Student: The target is a KANL3/Tex30 alpha/beta hydrolase-like domain-containing protein from Mycobacteriales. The site spans helices, loops and an exposed strand, and the binder is a nanobody.

Target: MRYNLPYRRRRPTGPPSGSAATDRAGIVEAITVCRDLAPGPLIAGGHSYGGRQTSMVVAAGEAPVDVLTLFSYPLHPPGKPERLRTEHLPDITVPTVFTHGTSDPFGTPDELRTAAALIGGTTAVVEIASARHDLRSKTLNVPALAVDAALQLLGRE

Starting nanobody: QWQLVESGGGLVQAGGSLRLSCTASGFTYRIYLMGWYRQTAGNEREWVAFIFDDGGTYYADSVKGRFTISRDNAKNTVYLQMNSLKPEDTAVYYCAAKASIVTGYLILLSYWGQGTPVTVSS

Predicted starting complex, target first:
């Protein structure tokens, strides 16, 4: 199960309330609803900003998930590798999947592997050759690879 | 057959010091990162400090400036020097290790020690 942040529905007059706290509250509510509706393991996460916000929710213990899945985690702004977004990663104790393009300007493969090691739980790093931030691939089924990795981590629990 | 063996815990008065150690043995995979978590009764484990195999270190805000993590690669041992201890540091301290395997993609496996209790009395 995946969740994207509600920010994709912003109104013209609403502030860019890209207030991360508002977005995280929406994630907590969505995970709670999904947990109530479906038996079995819950896999949650998102692409880029949405994935990062979900990872913060999980790190804070605000909504339990069975696997966290992160697509194109925005490790640092392009061109600013010192501005790492890693402070909360050690607090994540659930199995976590990173799916990342090897040409993504938000983090190199080596930088991402280092960040992934900070995760408290078992992690998988799925690299998509030559893909950029959007994870487009002409030859690979990226969602299927990410699901396979998530299921493999669940089988290790 | 792998083991993570902690030592150095105990009872100490506030303001005192302890040095924890953790020795890794029996790993067939490269240990990428070692470090420490701690847990108080009724709470989730919280991270304390990590050290990568290249020497890079990370500290939780609550321990920065008081705790120092170091590593002796020849002995596969990590140390946590804990200074200026506070009652809030009372916890069971768990050694943690990350070892890597490659099975079509990179998997970082988390390993945990048995824990060593630390009690800081006021």
């Amino acid at each position: 199960m995946r969740y994207n942040l509600p920010y994709r529905r912003r109104r013209p007059t609403g502030p860019p309330s890209g207030s991360a706290a508002t977005d995280r509250a929406g994630i907590v509510e969505a995970i709670t609803v999904c947990r109530d509706l479906a038996p079995g393991p819950l896999i949650a996460g998102g692409h880029s900003y949405g994935g990062r916000q979900t990872s913060m929710v999980v790190a804070a213990g605000e909504a339990p998930v069975d696997v966290l899945t992160l697509f194109s985690y925005p490790l640092h702004p392009p061109g600013k590798p010192e501005r790492l977004r890693t402070e909360h990663l050690p607090d994540i104790t659930v199995p976590t999947v990173f799916t990342h393009g090897t040409s993504d300007p938000f983090g190199t493969p080596d930088e991402l592997r280092t960040a992934a090691a900070l995760i408290g739980g078992t992690t998988a790093v799925v690299e998509i050759a030559s893909a950029r931030h959007d994870l487009r691939s002409k030859t690979l089924n990226v969602p299927a690879l990410a699901v396979d990795a998530a299921l493999q981590l669940l089988g290790r629990e | 057959q792998w083991q993570l063996v902690e030592s150095g815990g105990g009872l100490v008065q506030a303001g005192g010091s302890l040095r924890l150690s953790c020795t890794a043995s029996g790993f067939t995979y490269r240990i990428y990162l070692m470090g420490w978590y701690r847990q108080t009764a009724g709470n989730e484990r919280e991270w304390v400090a990590f050290i990568f195999d290249d020497g890079g270190t990370y500290y939780a805000d609550s321990v920065k400036g008081r705790f120092t993590i170091s590593r002796d690669n020849a002995k596969n041992t990590v140390y946590l020097q804990m200074n200026s201890l506070k009652p809030e540091d009372t916890a069971v301290y768990y050694c943690a290790a990350k070892a890597s395997i490659v099975t079509g993609y990179l998997i970082l496996l988390s390993y945990w020690g048995q824990g060593t209790p630390v009690t800081v009395s006021s």

How do they meet?

Tutor: All structures and binding outcomes here are computed, not measured. The nanobody's CDR1, CDR2 and framework cover target P90, A117 and L118, while CDR3 pairs with the strand at target T123 and V125. Numbering is sequential along each chain, without an antibody scheme. Each mutant edits the template, the best nanobody so far.

Student: Binder F52 rests on target T114, A117 and L118, and binder Y58 on L118. Do F52→I and Y58→R affect binding at all?

Tutor: Yes, they greatly weaken predicted binding, so the template stays. No reliable pose emerges. Losing aromatic cover around target L118 may be responsible, but neither edit is isolated.

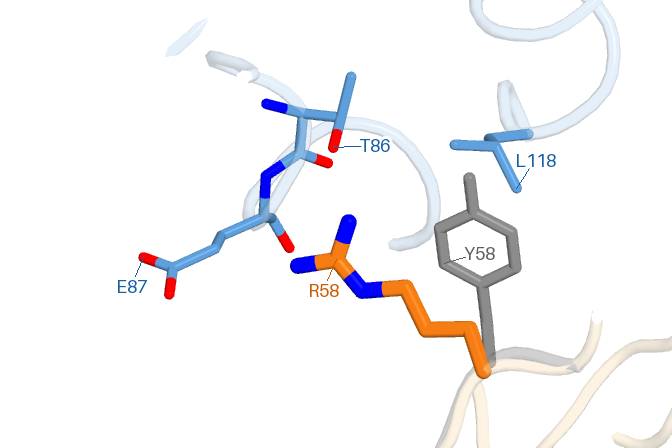
Y58→R overlaid on the template's pose near target T86, E87 and L118, with the old side chain gray, the new orange and target residues blue. These views use one predicted model apiece and draw its polar contacts as dashes; the discussion ignores those that don't recur across predictions.

Student: Binder L108 touches target A116 and A117 and pairs with T123's backbone; binder S110 hydrogen-bonds to target G120 and G121. How would you characterise L108→F with S110→L?

Tutor: Predicted binding improves, making this the template. F108 keeps the pairing and adds packing on target R113 and T123, while L110 trades hydrogen bonds for packing on target G120. The ring plausibly fills the space between helix and strand better, though either edit could contribute.

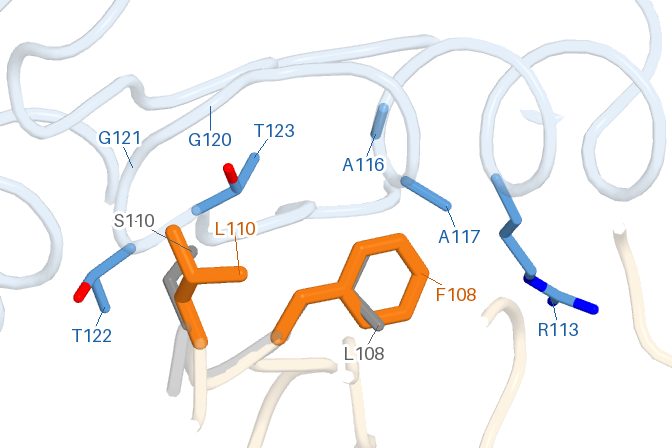
L108→F and S110→L beside target R113, A116, A117, G120 and T123.

Student: Binder Y105 lies against target V126, A149 and Q152 and hydrogen-bonds to D148; binder L110 touches target G120. Does Y105→R with L110→Y bind more tightly than the template?

Tutor: No, less tightly in the prediction, so both are dropped. R105 touches target A149 and bonds to Q152 but loses V126 and D148. Y110 covers target G120 and G121. Arginine may suit that partly nonpolar patch less than a ring does.

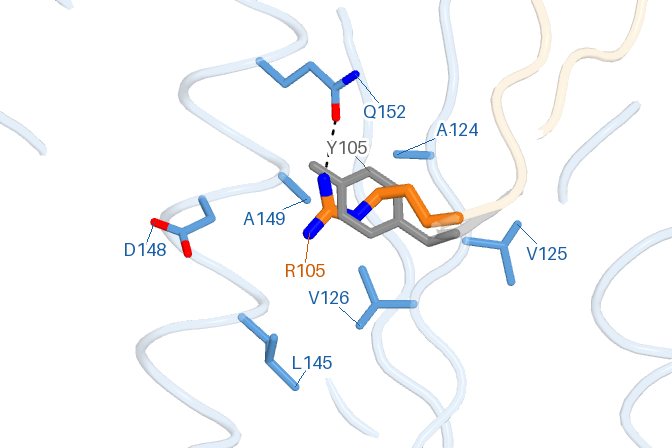
Y105→R among target V126, D148, A149 and Q152.

Student: Binder I101 grazes target R156, and binder G104 has no steady partner. Do I101→K and G104→Q change anything?

Tutor: Yes, they strengthen predicted binding, and both enter the template. Q104 hydrogen-bonds to target D148, which may outweigh placing positive K101 near the target's positive R156.

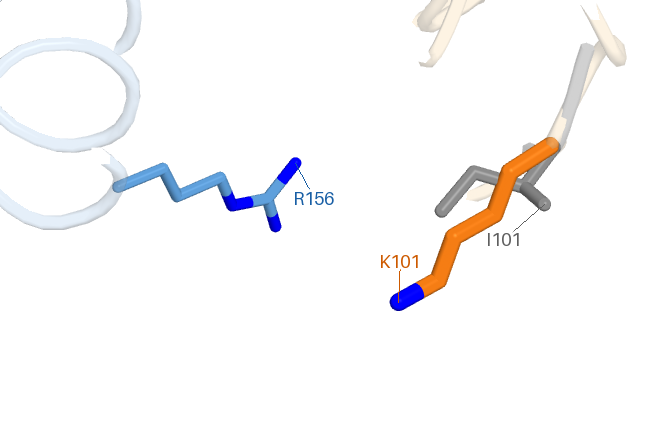
I101→K near target R156.

Student: Binder Y58 touches target L118; binder L106 touches target R113 and pairs with V125's backbone. What follows from Y58→E with L106→P?

Tutor: Predicted binding is badly impaired, and neither is kept. E58 only brushes target T114, and binder F50 and F52 lose some packing. P106 retains a backbone bond to target V125, so the cost may lie in uncovering L118 or in proline's rigidity.

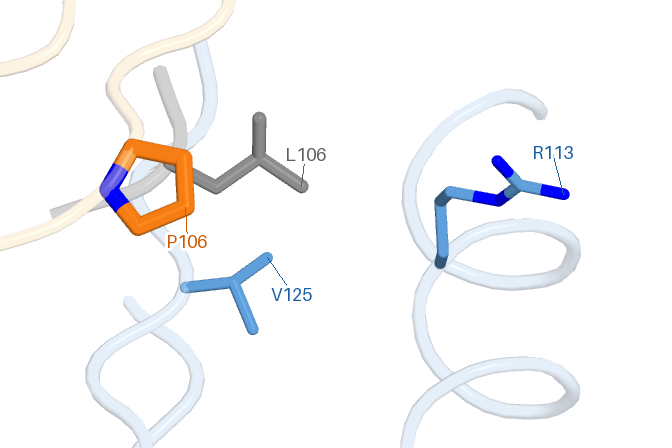
L106→P beside target R113 and V125.

Student: Binder F50 covers target P90 and L118; binder F108 covers target R113, A116, A117 and T123. Does F50→I with F108→V bind more tightly?

Tutor: No, it is predicted to bind far less tightly, so the template stands. I50 reaches only target P90, and V108 keeps only the backbone bond to target T123. These smaller side chains probably leave gaps.

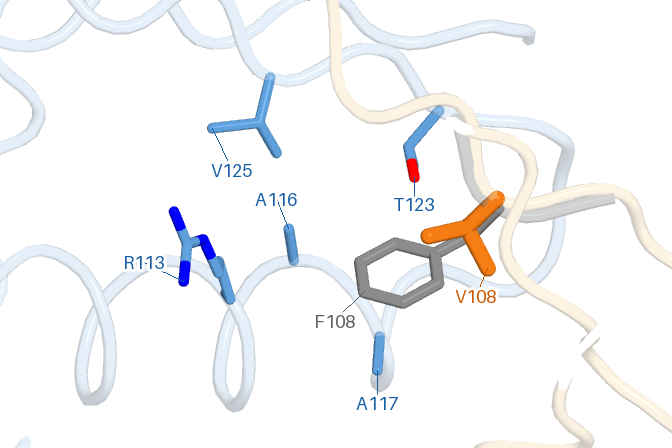
F108→V facing target R113, A116, A117 and T123.

Student: Binder L106 leans on target R113, while binder I107 skims target T122 through A124, Q152 and R156. Do L106→S and I107→S make any difference?

Tutor: Yes, they weaken computed binding and are discarded. S106 still pairs with target V125 but leaves R113, and S107 only grazes the strand. Binder Y105 also loses its bond to target D148. Two small polar residues may support the loop poorly.

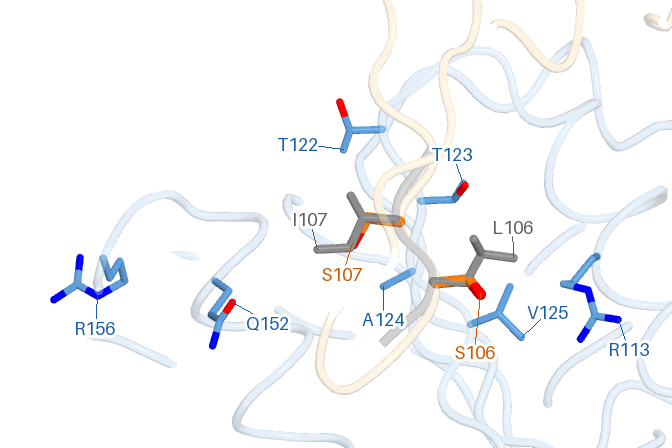
L106→S and I107→S near target R113 and T122 through V125.

Student: Binder F50 sits on target P90 and L118, and binder I107 lightly touches the strand. How does F50→I fare with I107→Q?

Tutor: Predicted binding is about unchanged, and the template stays. I50 again loses target L118, while Q107 makes only glancing contacts. Since isoleucine is tolerated here, F108→V probably caused most of the earlier large loss.

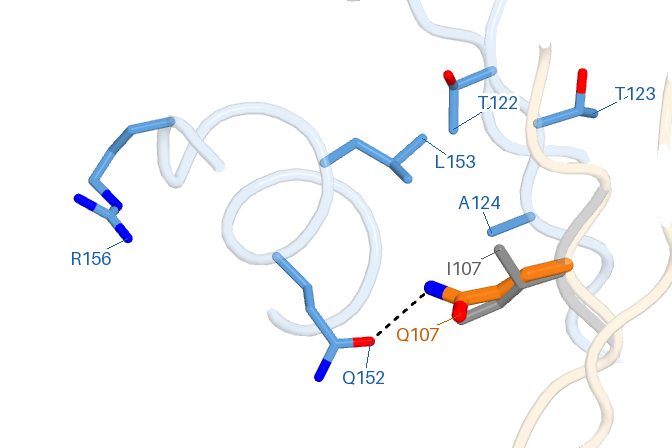
I107→Q near target T123, A124, Q152 and L153.

Student: Binder K98 hydrogen-bonds to the backbone of target A117, I119 and G121, and binder F108 lies between helix and strand. Does K98→I with F108→T hold more tightly?

Tutor: No, far less tightly by prediction, and neither carries forward. There is no dependable pose to inspect. Isoleucine's side chain cannot donate hydrogen bonds and threonine lacks the ring's bulk, so both could hurt.

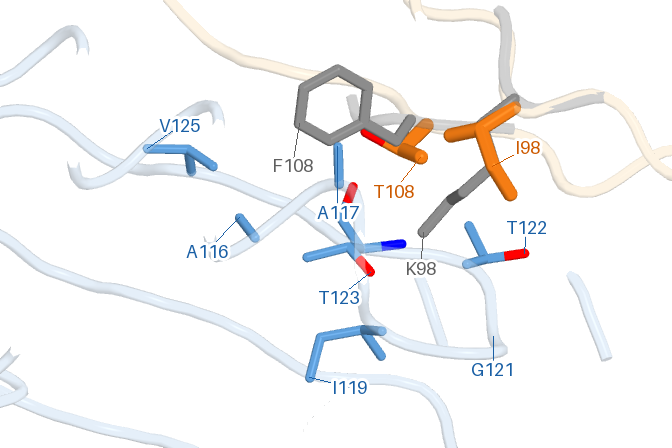
K98→I and F108→T overlaid on the template's pose near target A117, I119, G121 and T123.

Student: Binder F50 contacts target P90 and L118, and binder Q104 bonds to target D148. Do F50→Y and Q104→H do anything?

Tutor: Not really; the prediction is roughly neutral, leaving the template unchanged. Y50 keeps the packing and adds a hydrogen bond to target L118's backbone, while H104 has no steady contact. Gain and loss may cancel, or both may matter little.

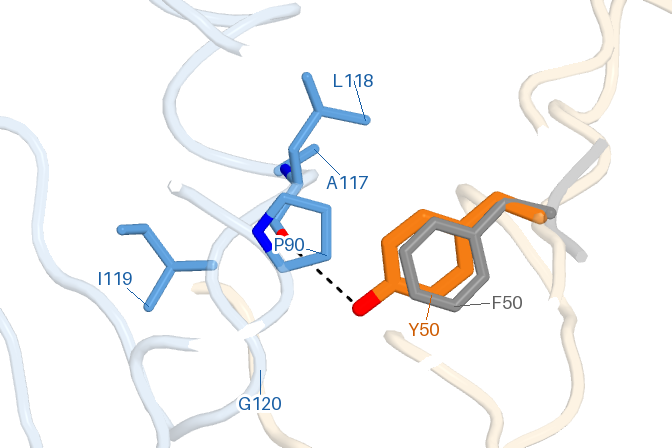
F50→Y beside target P90 and L118.

Student: What about F50→M, at that same target P90 and L118 patch, with S100→L, where the binder's serine has no steady contact?

Tutor: Modelled binding improves, and this becomes the template. M50 keeps both partners, and L100 has no steady one. Binder Y37 and K98 gain bonds to the backbone of target P90 and A116, respectively. Flexible methionine may let the interface settle, but the edits cannot be separated.

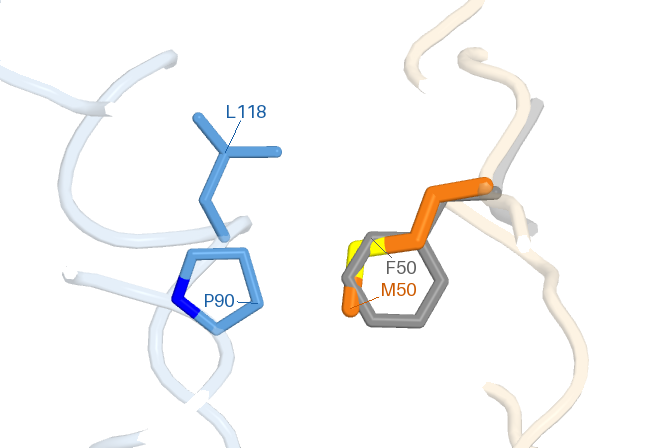
F50→M against target P90 and L118.

Student: Binder L33 touches target A117, and binder L106 now both pairs with and rests on target V125. Does L33→I with L106→R bind more tightly?

Tutor: No, predicted binding is far weaker, so both are dropped. I33 still touches target A117. R106 forms a salt bridge with target E127 but lies against positive R113. Repulsion may outweigh the bridge, or isoleucine's branching near the backbone may fit poorly.

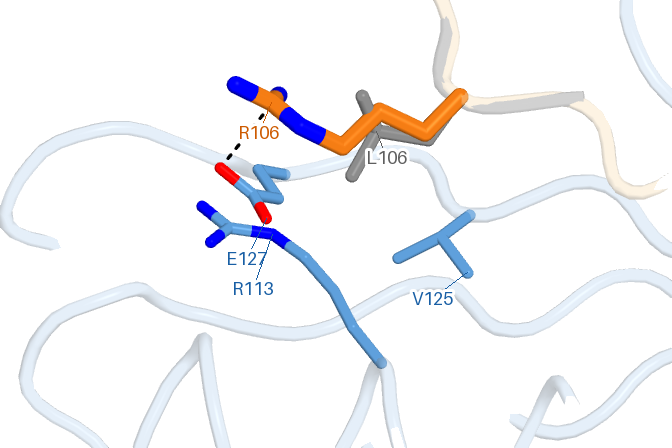
L106→R near target R113, V125 and E127.

Student: Starting from those same contacts with target A117 and V125, how would you describe L33→P with L106→V?

Tutor: Predicted binding is severely impaired, and the template stays. P33 still meets target A117; V106 keeps the backbone pairing and shifts its packing to target R113. Binder M50 loses target P90. Proline may distort the binder locally, but the contacts hardly explain so large a loss.

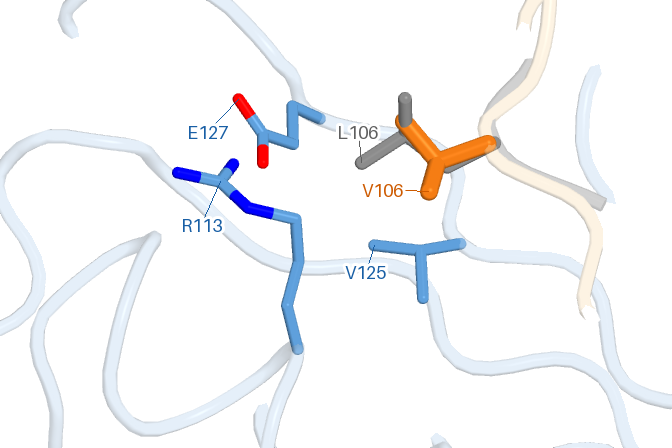
L106→V near target R113, V125 and E127.

Student: Binder Q104 now only brushes target D148 and Q152, while binder F108 touches target R113, A116, A117 and V125. Do the reversions Q104→G and F108→L tighten binding?

Tutor: No, they loosen it greatly in the prediction, and neither is kept. G104 has no steady contact. L108 touches target A116, A117 and T123 but misses R113 and V125. That fits a preference for the ring, though glycine's flexibility may also cost something.

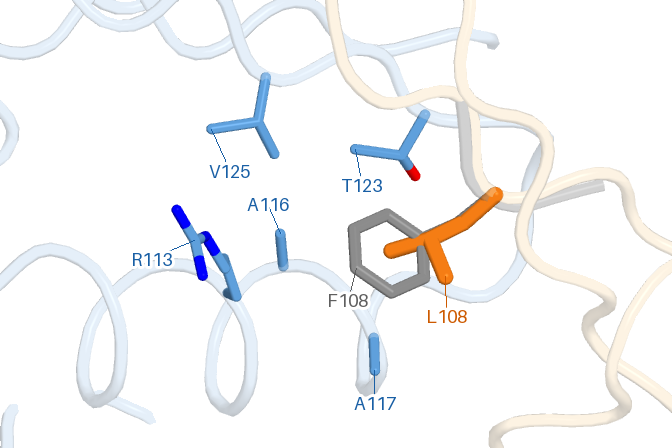
F108→L among target R113, A116, A117, T123 and V125.

Student: Binder K98 bonds to the backbone of target A116, A117, I119 and G121, and binder L106 pairs with target V125. Do K98→N and L106→I matter?

Tutor: Yes, they sharply weaken predicted binding and are left out. The pose changes: N98 has no steady partner, and I106 pairs with target P41 and I43, touching A38 and L42. Asparagine is probably too short to replace lysine at the original site.

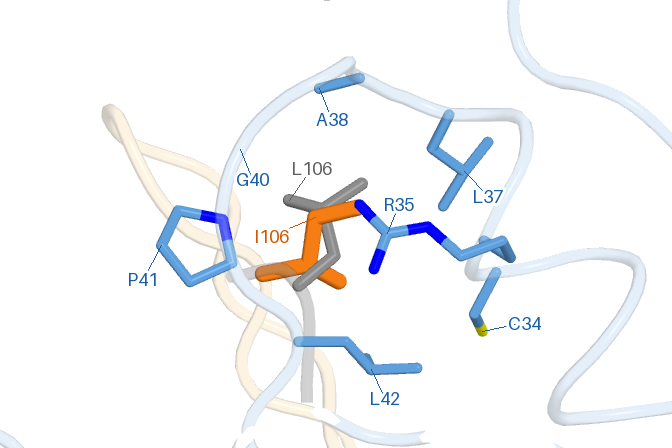
L106→I near target A38, P41 and L42, with the template overlaid on the mutant's pose.

Student: Binder Y32 rests on target R113 and A117, and binder K98 holds those same backbone groups. What is the outcome of Y32→W with K98→E?

Tutor: Computed binding is greatly impaired, with no trustworthy pose, so the template stands. Carbonyl oxygens at a helix's end favor a positive hydrogen-bond donor and would likely repel glutamate. Tryptophan's share is unknown.

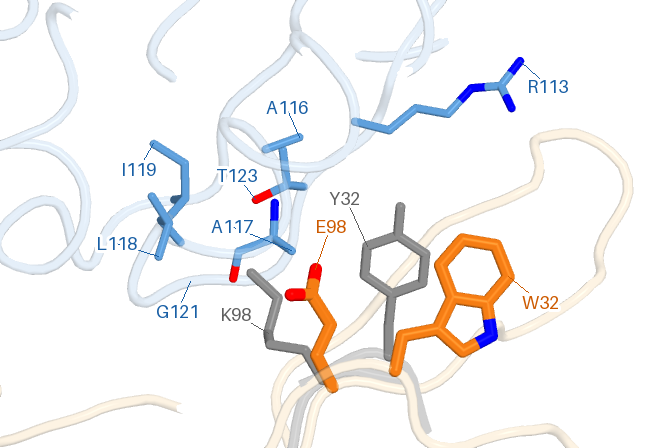
Y32→W and K98→E overlaid on the template's pose near target R113, A117, I119 and G121.

Student: Binder F52 covers target T114, A117 and L118, and binder L106 lies along target V125. Does F52→L with L106→N bind more tightly?

Tutor: No, about as tightly by prediction, so the template stays. L52 retains target T114 and L118. N106 keeps the contacts with target V125 and adds a hydrogen bond to its backbone, which may offset lost packing elsewhere.

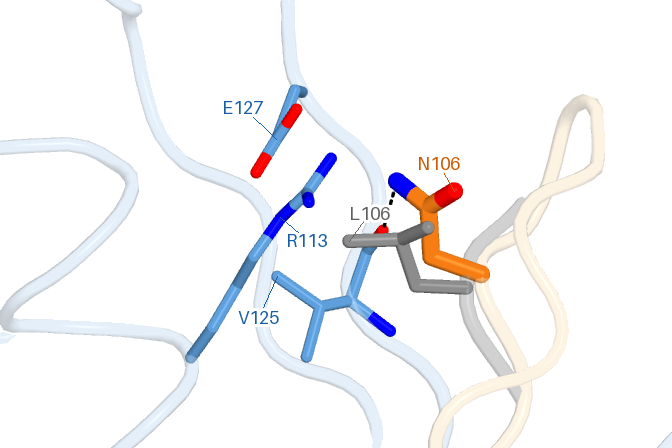
L106→N beside target R113, V125 and E127.

Student: Which design comes out best overall?

Tutor: The template carrying F50→M, S100→L, I101→K, G104→Q, L108→F and S110→L, predicted to bind far better than the start.

Final nanobody: QWQLVESGGGLVQAGGSLRLSCTASGFTYRIYLMGWYRQTAGNEREWVAMIFDDGGTYYADSVKGRFTISRDNAKNTVYLQMNSLKPEDTAVYYCAAKALKVTQYLIFLLYWGQGTPVTVSS

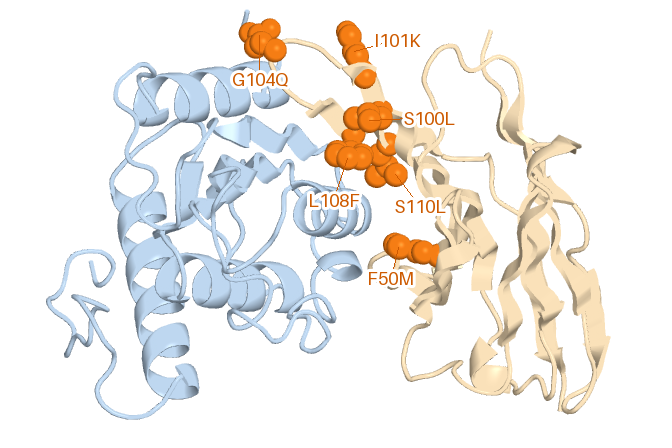
The final complex, with the target pale blue, the binder pale orange and side chains that differ from the start as orange spheres.

Student: What does this target want from a binder?

Tutor: Paired edits make single-position lessons tentative. The predictions favor a CDR3 that pairs with the backbone of target T123 and V125, with binder K98 donating hydrogen bonds at the helix's end, F108 filling the space between helix and strand, and Y105 lying against target V126, D148 and A149.

They also favor nonpolar cover over target P90, A117 and L118, supplied by binder L33, W47, M50, F52 and Y58. Binder positions 50 and 52 allow some variety, 106 accepts leucine or asparagine, and 107 tolerates glutamine.

They disfavor mutants that replace binder K98 or L33, shrink F108, put charge at 58, 105 or 106, or place proline or a beta-branched residue at 106. Serines at both 106 and 107 also weaken predicted binding.